# Antibody Fv design against a GCR1-like domain

The target is a transcription activator GCR1-like domain-containing protein from leotiomyceta.

Target sequence: MAANILSQYSGFQHDPNAPILEEFQRLAALRGWKAGSKRYKTTLRTCLQAESRELFRSDGRLDALQQLCRDVGVHPTPETITSCRKALQNVNVNIIDLIDSRRCGSAVETFRTRVALRNYSKMQGKIYPKQWAKSDDAIRNLLIRMW

Starting Fv, with each chain numbered sequentially: VH: DVQLQESGPSLVKPSQTLSLTCSVTGDTRGIGGWSWIRKFPGNRLEYMGFVNILDSTSYNPSLKSRISITRDTSKNQYYLDLNSVTTEDTATYYCANALLEYWGQGTLVTVSA VL: DIVLTQSPATLSVTPGNSVSLSCRASQSILNFLHWYQQKSHESPRLLIKYATKRMSGIPSRFSGSGSGTDFTLSINSVETEDFGMYFCQQSYDLNLTFGGGTKLEIK

Predicted complex (target, then binder):
């Protein structure tokens, strides 16, 4: 589902199992989009929003929330939706790393503090758009705070 | 299994611009940023700054008026420009990924008249 | 700038003995401290990240400890290939800084 946005571009062979920022950069290079341009920024935001929908769909599904807890190192795995949500509120992870763990099984680093997460994210270029900070969706707000 | 290689002049005159290239080969999956570091005579290491996959940069404040770090994604190349060099800029220059996990071999640059 | 002070500057050791290298930060840097080894004619090699996390392929005789301002790299039963320079580096802020280094040499 999320990969379909990148698959819509003529001449681009999207790999749905590759890291999302690497796939976006391949597309941007093919299309000649300059970093920092409006087209580049808008397309990147739309791409990341589409890829993150699976993470937001985890809300309300125990098995999906339990897998998210395991992915971010919450042990023992909580047994209820409410306890999963509570445990995830205290986790600092990069949402683009979570997207990539679903796409290609890559490891997810967790951080003790929001400062550590912010610095890692800036150094890696793994910055997620802030427009979601105003969402009332509890799991989306949790994932945004993980930046 | 990623390799970084620095290239550029080994001798630069004072007041000129030092320009170096970092060429990256191998598996770059998960690497989102690239840094330059230099090592002065006497084994002192100095972080110079990074550029990330979104072309955002962060520079050492002591260099901020003289430094530019850029990239060319089509070539897997990353560039250091350091303006107005003096003999105090003589050092071995390294490129690395932004998290400083993978380092190039280093290239010695001497600044002298 | 966050200053990292390494001590001692030089540490002489007979292979088989254990050593500890110190890194002290001028302010708390939590666990954002990393350790590197650099041998002659080689590039720095990351040994330990975030104070305690040993990198893949690094022998178990290397370990890191500490938090806040005081950090230690320990090498149990030093081997001949361990001689060289050791640097600490902080990533608490984006202006990364290195310590002055400790030279580990044969006694």
């Amino acid at each position: 589902m999320a990969a379909n946005i990148l698959s819509q571009y003529s001449g681009f062979q999207h790999d749905p199992n590759a890291p999302i920022l690497e796939e976006f950069q391949r597309l941007a290079a093919l299309r000649g989009w300059k970093a920092g341009s409006k087209r580049y920024k808008t397309t990147l935001r739309t791409c990341l929003q589409a890829e993150s929908r699976e993470l937001f769909r985890s809300d309300g599904r125990l098995d999906a929330l339990q897998q998210l807890c395991r992915d971010v190192g919450v042990h023992p795995t909580p047994e209820t939706i409410t306890s999963c949500r509570k445990a995830l509120q205290n986790v600092n992870v990069n949402i683009i790393d979570l997207i990539d763990s679903r796409r290609c099984g890559s490891a997810v680093e967790t951080f003790r503090t929001r400062v550590a997460l912010r610095n890692y994210s800036k150094m890696q270029g793994k910055i997620y758009p802030k427009q979601w900070a105003k969402s009332d969706d509890a799991i989306r707000n949790l994932l945004i705070r993980m930046w | 299994d990623v390799q970084l290689q620095e290239s550029g002049p080994s001798l630069v005159k004072p007041s000129q611009t030092l320009s170096l290239t970092c060429s990256v080969t191998g598996d770059t999956r998960g690497i989102g940023g690239w840094s330059w570091i230099r090592k002065f005579p006497g084994n002192r290491l100095e972080y110079m700054g990074f550029v990330n996959i979104l072309d955002s940069t962060s520079y050492n404040p002591s260099l901020k008026s003289r430094i530019s770090i850029t990239r060319d994604t089509s070539k897997n190349q990353y560039y250091l420009d350091l303006n107005s060099v003096t003999t105090e800029d003589t050092a071995t220059y390294y490129c690395a990924n932004a998290l400083l996990e993978y380092w190039g071999q280093g290239t010695l640059v001497t600044v002298s008249a | 700038d966050i200053v990292l002070t390494q001590s001692p500057a030089t540490l002489s050791v007979t292979p088989g003995n254990s050593v500890s290298l110190s890194c002290r930060a001028s302010q708390s840097i939590l666990n954002f401290l990393h350790w590197y080894q650099q041998k002659s004619h080689e590039s720095p090699r990351l040994l330990i990240k975030y104070a305690t996390k040993r990198m893949s392929g690094i022998p178990s005789r290397f370990s890191g400890s500490g938090s806040g301002t005081d950090f230690t790299l320990s090498i149990n039963s030093v081997e001949t290939e361990d001689f060289g320079m050791y640097f600490c580096q902080q990533s608490y802020d984006l202006n990364l800084t290195f310590g002055g280094g400790t030279k580990l040499e044969i006694k």

The structures here are modeled, so every effect on binding is a prediction and not a measurement.

## Light-chain CDR-L1 and CDR-L3

Round 1 tries light N31Y, in CDR-L1, and predicted binding is improved. The asparagine rests against target R112. The tyrosine keeps that contact and adds a hydrogen bond to the R112 backbone. Its broad ring plausibly offers a better surface for the long arginine side chain. Light Y31 joins the parent sequence.

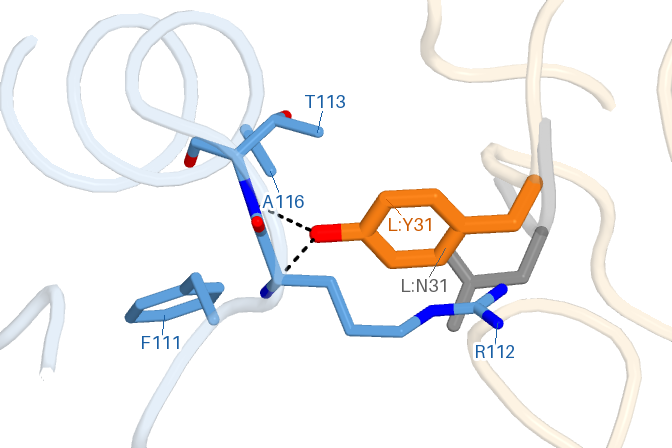
Light N31Y near target F111, R112, T113 and A116, with the old side chain in gray, the new one in orange and target residues in blue. Only one of the repeated predictions is pictured each time, with dashes for its possible hydrogen bonds; the description keeps to bonds found in a majority of the models.

In round 2, light L94D is expected to hurt. This CDR-L3 leucine lies against N119, K122 and M123 on a target helix, whereas aspartate makes no lasting contact. Heavy A98 also loses target M123, though light L96 picks it up. Despite the nearby lysine, the site seems to want a nonpolar side chain, and the leucine stays.

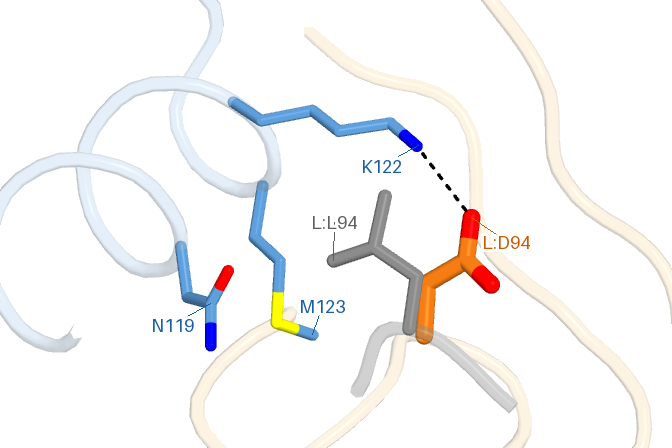
Light L94D beside target N119, K122 and M123.

## Heavy-chain CDR-H1 and CDR-H2

Heavy I53V, in round 3, leaves predicted binding essentially unchanged. The CDR-H2 isoleucine touches target L21, E22, Q25 and G125, and its backbone hydrogen-bonds to Q25. The shorter valine keeps only the packing with Q25 and G125, which suggests the other contacts are dispensable here. The parent sequence keeps isoleucine.

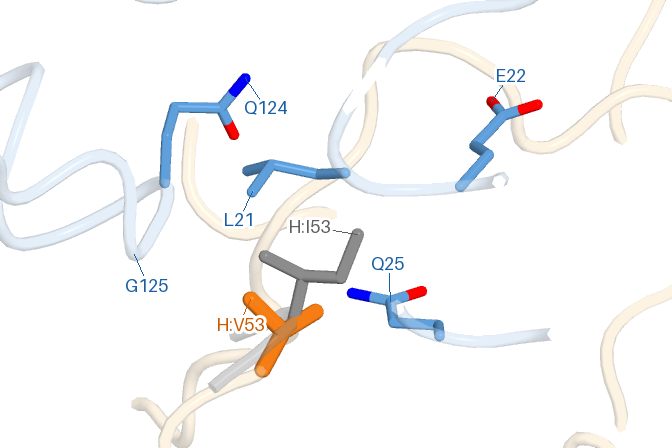
Heavy I53V among target L21, E22, Q25 and G125.

Round 4 brings heavy G32F, in CDR-H1, which is expected to help. Glycine only grazes target M123, Q124 and G125. The phenylalanine reaches P19, L21, Q124 and K126, spanning two distant stretches of the target sequence, and probably fills space that glycine leaves empty.

Its neighbors adjust. Heavy R29 gains a salt bridge to target D15, heavy N52 meets Q124, and heavy L54 trades I127 for L44. Heavy G30 loses its hydrogen bond to Q124, and heavy L99 leaves M123. The mutation is carried forward alongside light Y31.

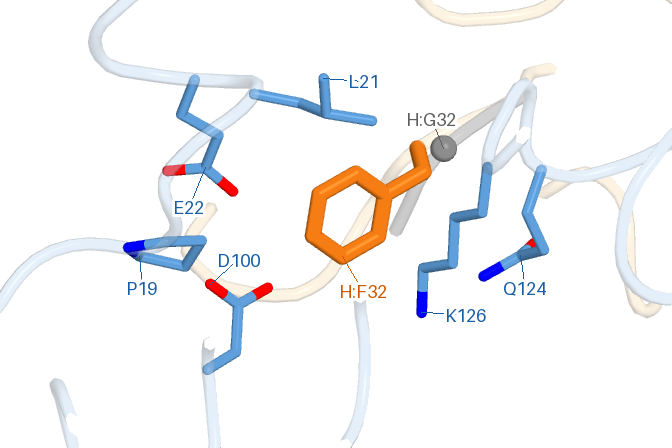
Heavy G32F with target P19, L21, Q124 and K126.

Predicted binding is reduced by heavy N52S in round 5. The asparagine hydrogen-bonds to the backbone of target K122 and sits against Q124 and G125, where the helix ends. Serine, likely too short to make that bond, merely brushes the latter two. Heavy F50 also loses K122, and the heavy R29 and G30 bonds to D15 and E22 disappear. Asparagine is retained.

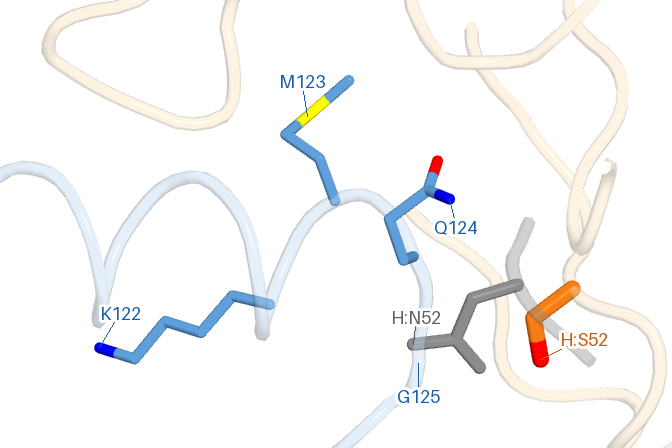
Heavy N52S beside target K122, Q124 and G125.

## Loops on both sides of the interface

Round 6 tests light Y31L, and predicted binding is reduced. Leucine still touches target R112 but has no polar side-chain group to bond with its backbone, and no flat ring. Hydrophobicity alone does not appear to replace tyrosine, which stays.

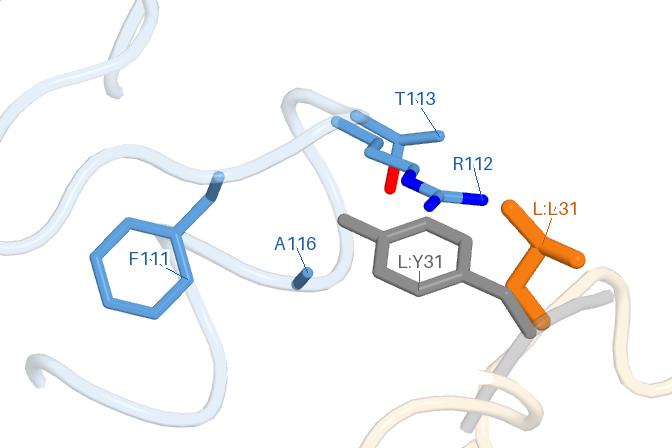
Light Y31L near target R112 and T113.

Heavy I53L is expected to hurt in round 7. Leucine keeps target L21 and Q25 but loses E22, G125 and the hydrogen bond to Q25. Nearby, heavy F32 slips off P19 and heavy N52 off Q124, although heavy L54 and L99 regain earlier contacts.

Valine also lost the hydrogen bond, at no clear cost, so shape is the likelier explanation. Isoleucine and valine both branch at the beta carbon and both touch G125. Leucine is not adopted.

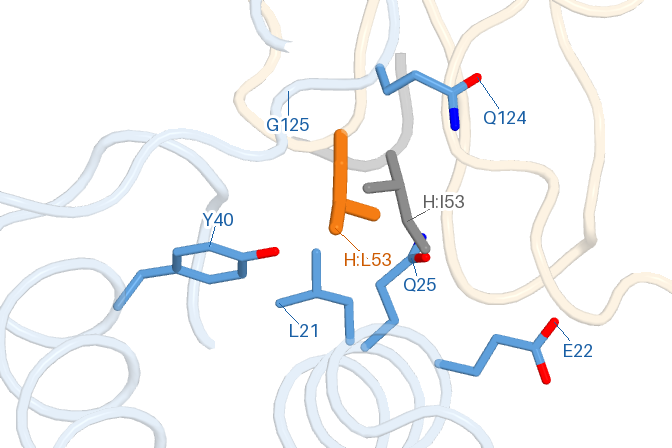
Heavy I53L among target L21, E22, Q25 and G125.

With heavy G30R in round 8, predicted binding is about the same. The glycine backbone hydrogen-bonds to target E22. Arginine might seem a natural partner for that glutamate, but it settles on no target residue. Heavy I53 also loses E22, while light S91 gains a backbone hydrogen bond to N119. The parent sequence keeps glycine.

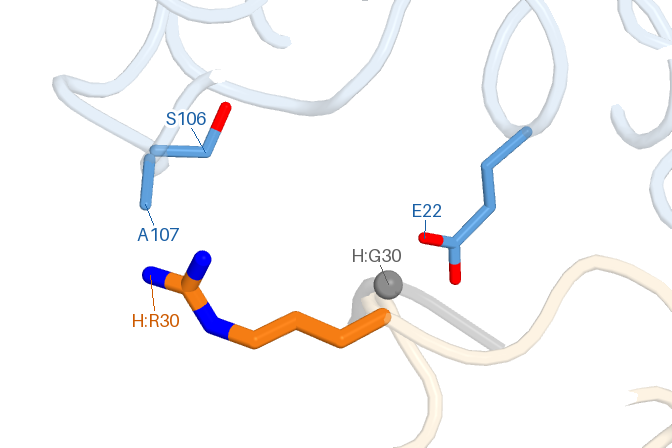
Heavy G30R near target E22, S106 and A107.

## Around target M123 and Y120

In round 9, light L94R is expected to hurt badly. Arginine gives up the leucine's packing on target N119, K122 and M123 and only skims the last two. Heavy F50 loses K122, and heavy N52 loses Q124. Both charges have now fared worse than leucine, pointing to a need for nonpolar contact. Repulsion from K122 may add to the cost of arginine, so leucine remains.

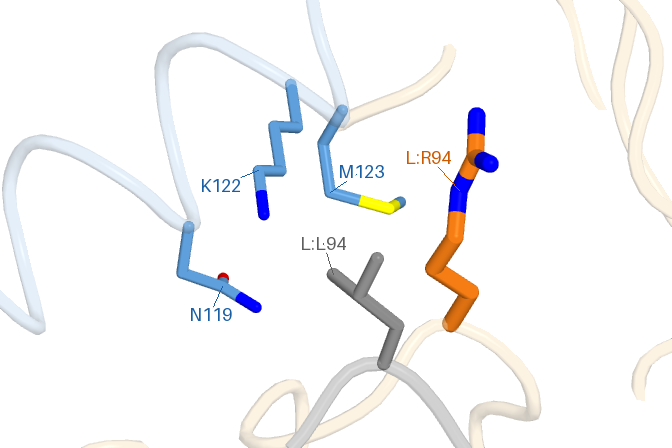
Light L94R beside target N119, K122 and M123.

Round 10 makes heavy A98F, in CDR-H3, and predicted binding is sharply reduced. The alanine's methyl group touches target M123. With phenylalanine, the complex cannot be modeled reliably, so no new contacts can be described. Crowding is a reasonable guess, and the mutation is dropped.

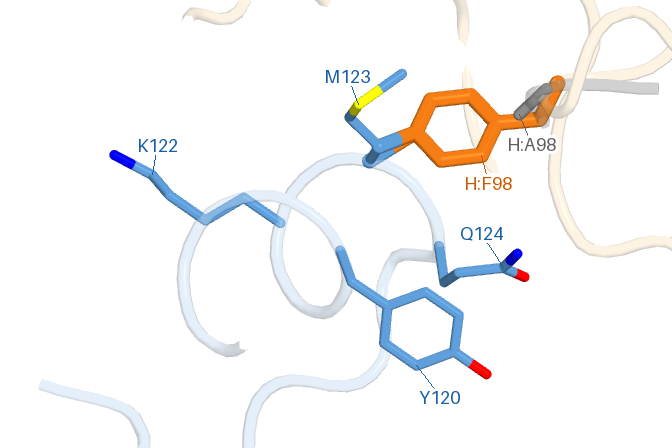
Heavy A98F near target Y120, M123 and Q124.

Heavy A98Q, in round 11, is also expected to hurt severely. Again no dependable binding arrangement replaces the one in which alanine meets target M123. An aromatic and a flexible polar residue share this result, which suggests that size is the problem. Alanine stays.

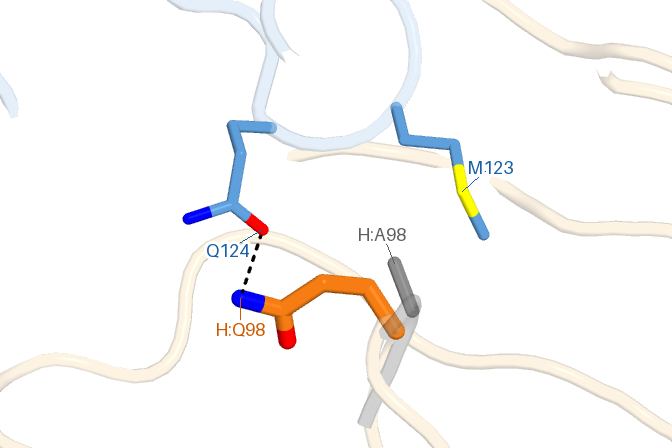
Heavy A98Q near target M123 and Q124.

For heavy F50Q in round 12, predicted binding is greatly reduced. The CDR-H2 ring lies against target K122 and M123, a good match for the hydrocarbon stem of lysine and the nonpolar methionine. Glutamine hardly reaches M123. Heavy N52 loses Q124, and heavy I53 loses G125 and its hydrogen bond to Q25. The ring probably helps seat the whole loop, and it is kept.

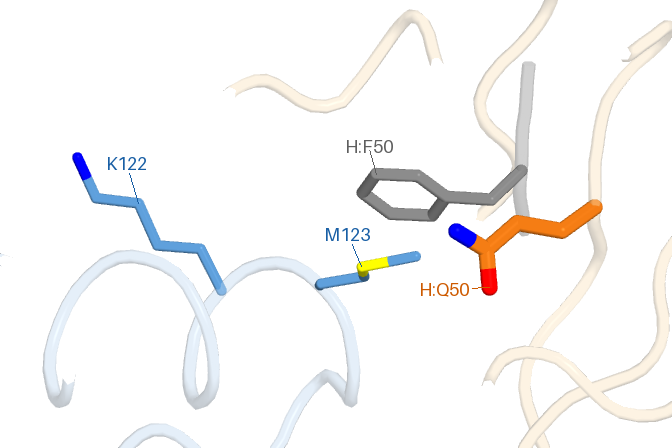
Heavy F50Q beside target K122 and M123.

Round 13 tries heavy L99Y, which is expected to hurt. This CDR-H3 leucine contacts target Y120 and Q124, but tyrosine holds only Y120. Light Y50 also loses F111, and the salt bridges from light K53 to E109 and heavy R29 to D15 break. The larger ring may shift how the Fv sits on the target. The parent sequence retains leucine.

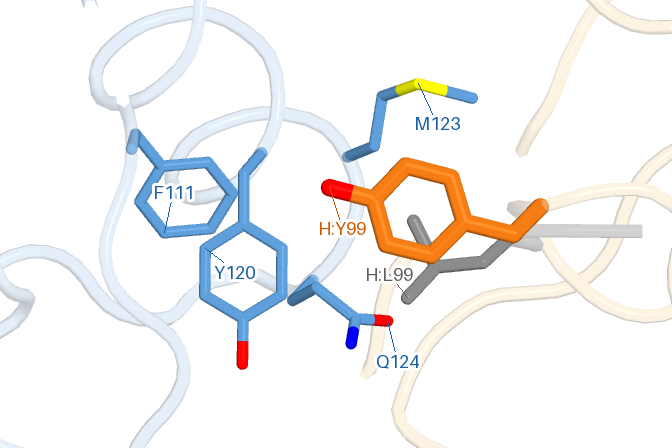
Heavy L99Y with target F111, Y120 and Q124.

## The light chain along target F111 to A116

Light Y31N restores the starting residue in round 14, and predicted binding is reduced. Asparagine touches target R112 without the backbone hydrogen bond, while light Y50 loses F111 and heavy R29 loses D15. The advantage of tyrosine thus persists with heavy F32 present, and tyrosine stays.

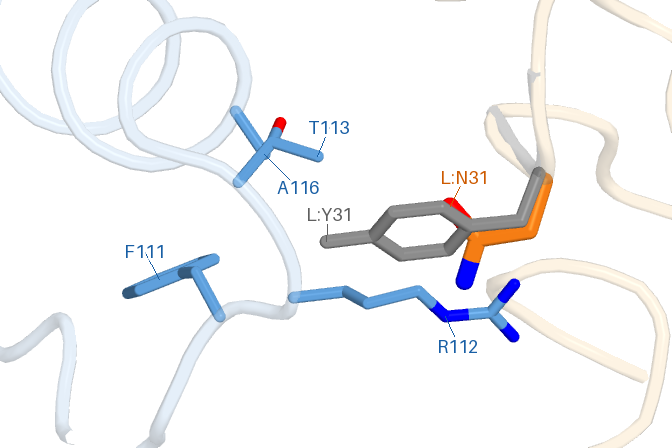
Light Y31N near target F111 and R112.

In round 15, light F32V is expected to help substantially. The CDR-L1 phenylalanine presses on target V115 and A116, whereas valine scarcely touches A116. The new contacts come from its neighbors: light L30 reaches T113, and light Y31 adds T113 and A116. The bulky ring may have been holding the loop away from the target. Light V32 enters the parent sequence.

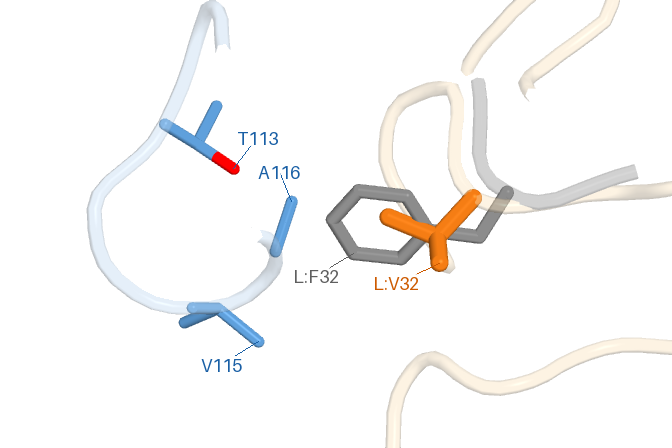
Light F32V beside target T113, V115 and A116.

Predicted binding is roughly unchanged by light Y50Q in round 16. The CDR-L2 tyrosine leans on target F111, while glutamine only brushes F111, R112 and A116. Light Y31 loses T113 and its hydrogen bond to R112, and heavy I53 loses G125. The contacts do not explain why these losses cost so little. The mutation is not carried forward.

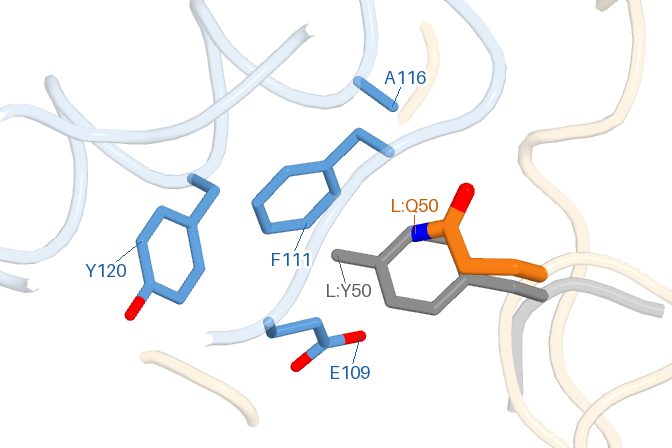
Light Y50Q near target E109, F111 and A116.

Round 17 tests light Y31W, with no clear change in predicted binding. Tryptophan covers target R112 and T113 but gives up A116 and the backbone hydrogen bond. Light Y50 picks up A116, and heavy I53 loses G125. Since tryptophan matches tyrosine where leucine and asparagine fell short, an aromatic surface probably matters more than the bond. Tyrosine is retained.

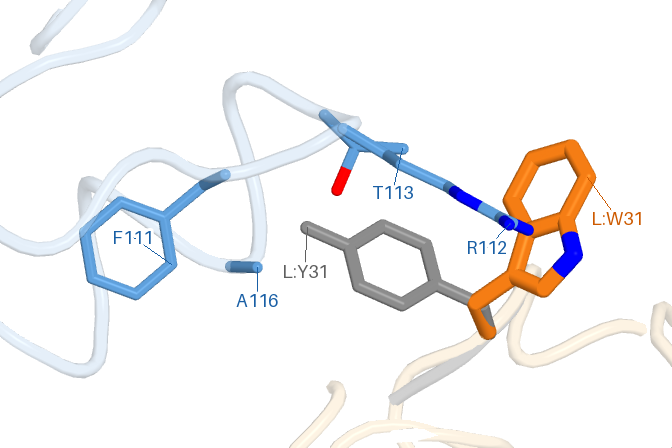
Light Y31W near target R112, T113 and A116.

## The resulting design

The best design carries light N31Y + heavy G32F + light F32V. Its predicted binding is greatly improved over the starting Fv, and its interface is modeled with confidence.

Final sequence: VH: DVQLQESGPSLVKPSQTLSLTCSVTGDTRGIFGWSWIRKFPGNRLEYMGFVNILDSTSYNPSLKSRISITRDTSKNQYYLDLNSVTTEDTATYYCANALLEYWGQGTLVTVSA VL: DIVLTQSPATLSVTPGNSVSLSCRASQSILYVLHWYQQKSHESPRLLIKYATKRMSGIPSRFSGSGSGTDFTLSINSVETEDFGMYFCQQSYDLNLTFGGGTKLEIK

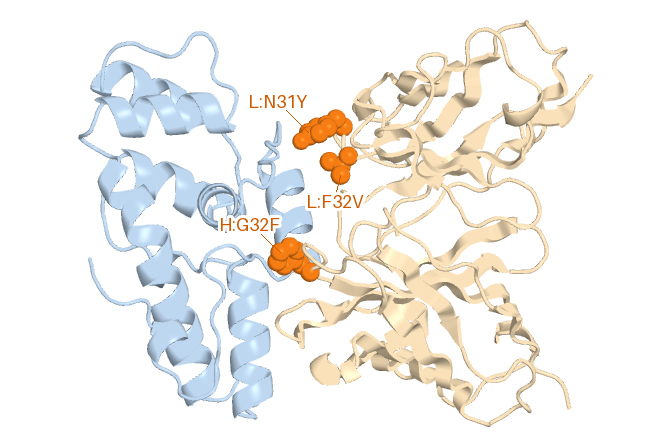
The whole final complex, with the target in pale blue, the binder in pale orange and side chains that differ from the start as orange spheres.

## What this target wants

The predictions favor close, mostly nonpolar packing around the target helix from N119 to Q124, especially at M123. They prefer an aromatic ring at heavy 50, leucines at light 94 and heavy 99, and a small alanine at heavy 98. At the end of that helix, heavy N52 supplies an amide that reaches the K122 backbone.

On the heavy-chain flank, the models favor phenylalanine at heavy 32, between target P19, L21, Q124 and K126. Heavy 53 does best with a beta-branched residue against target Q25 and G125. On the light-chain flank, they favor tyrosine or tryptophan at light 31, over target R112, with a compact valine at light 32. Light K49 and K53 form salt bridges with target E109 in the final model, but neither was mutated, so their value is untested.

The predictions argue against charge at light 94, bulk at heavy 98, glutamine at heavy 50, serine at heavy 52, leucine at heavy 53 and tyrosine at heavy 99. Heavy 30 and light 50 each tolerate the substitution tried, without a predicted gain.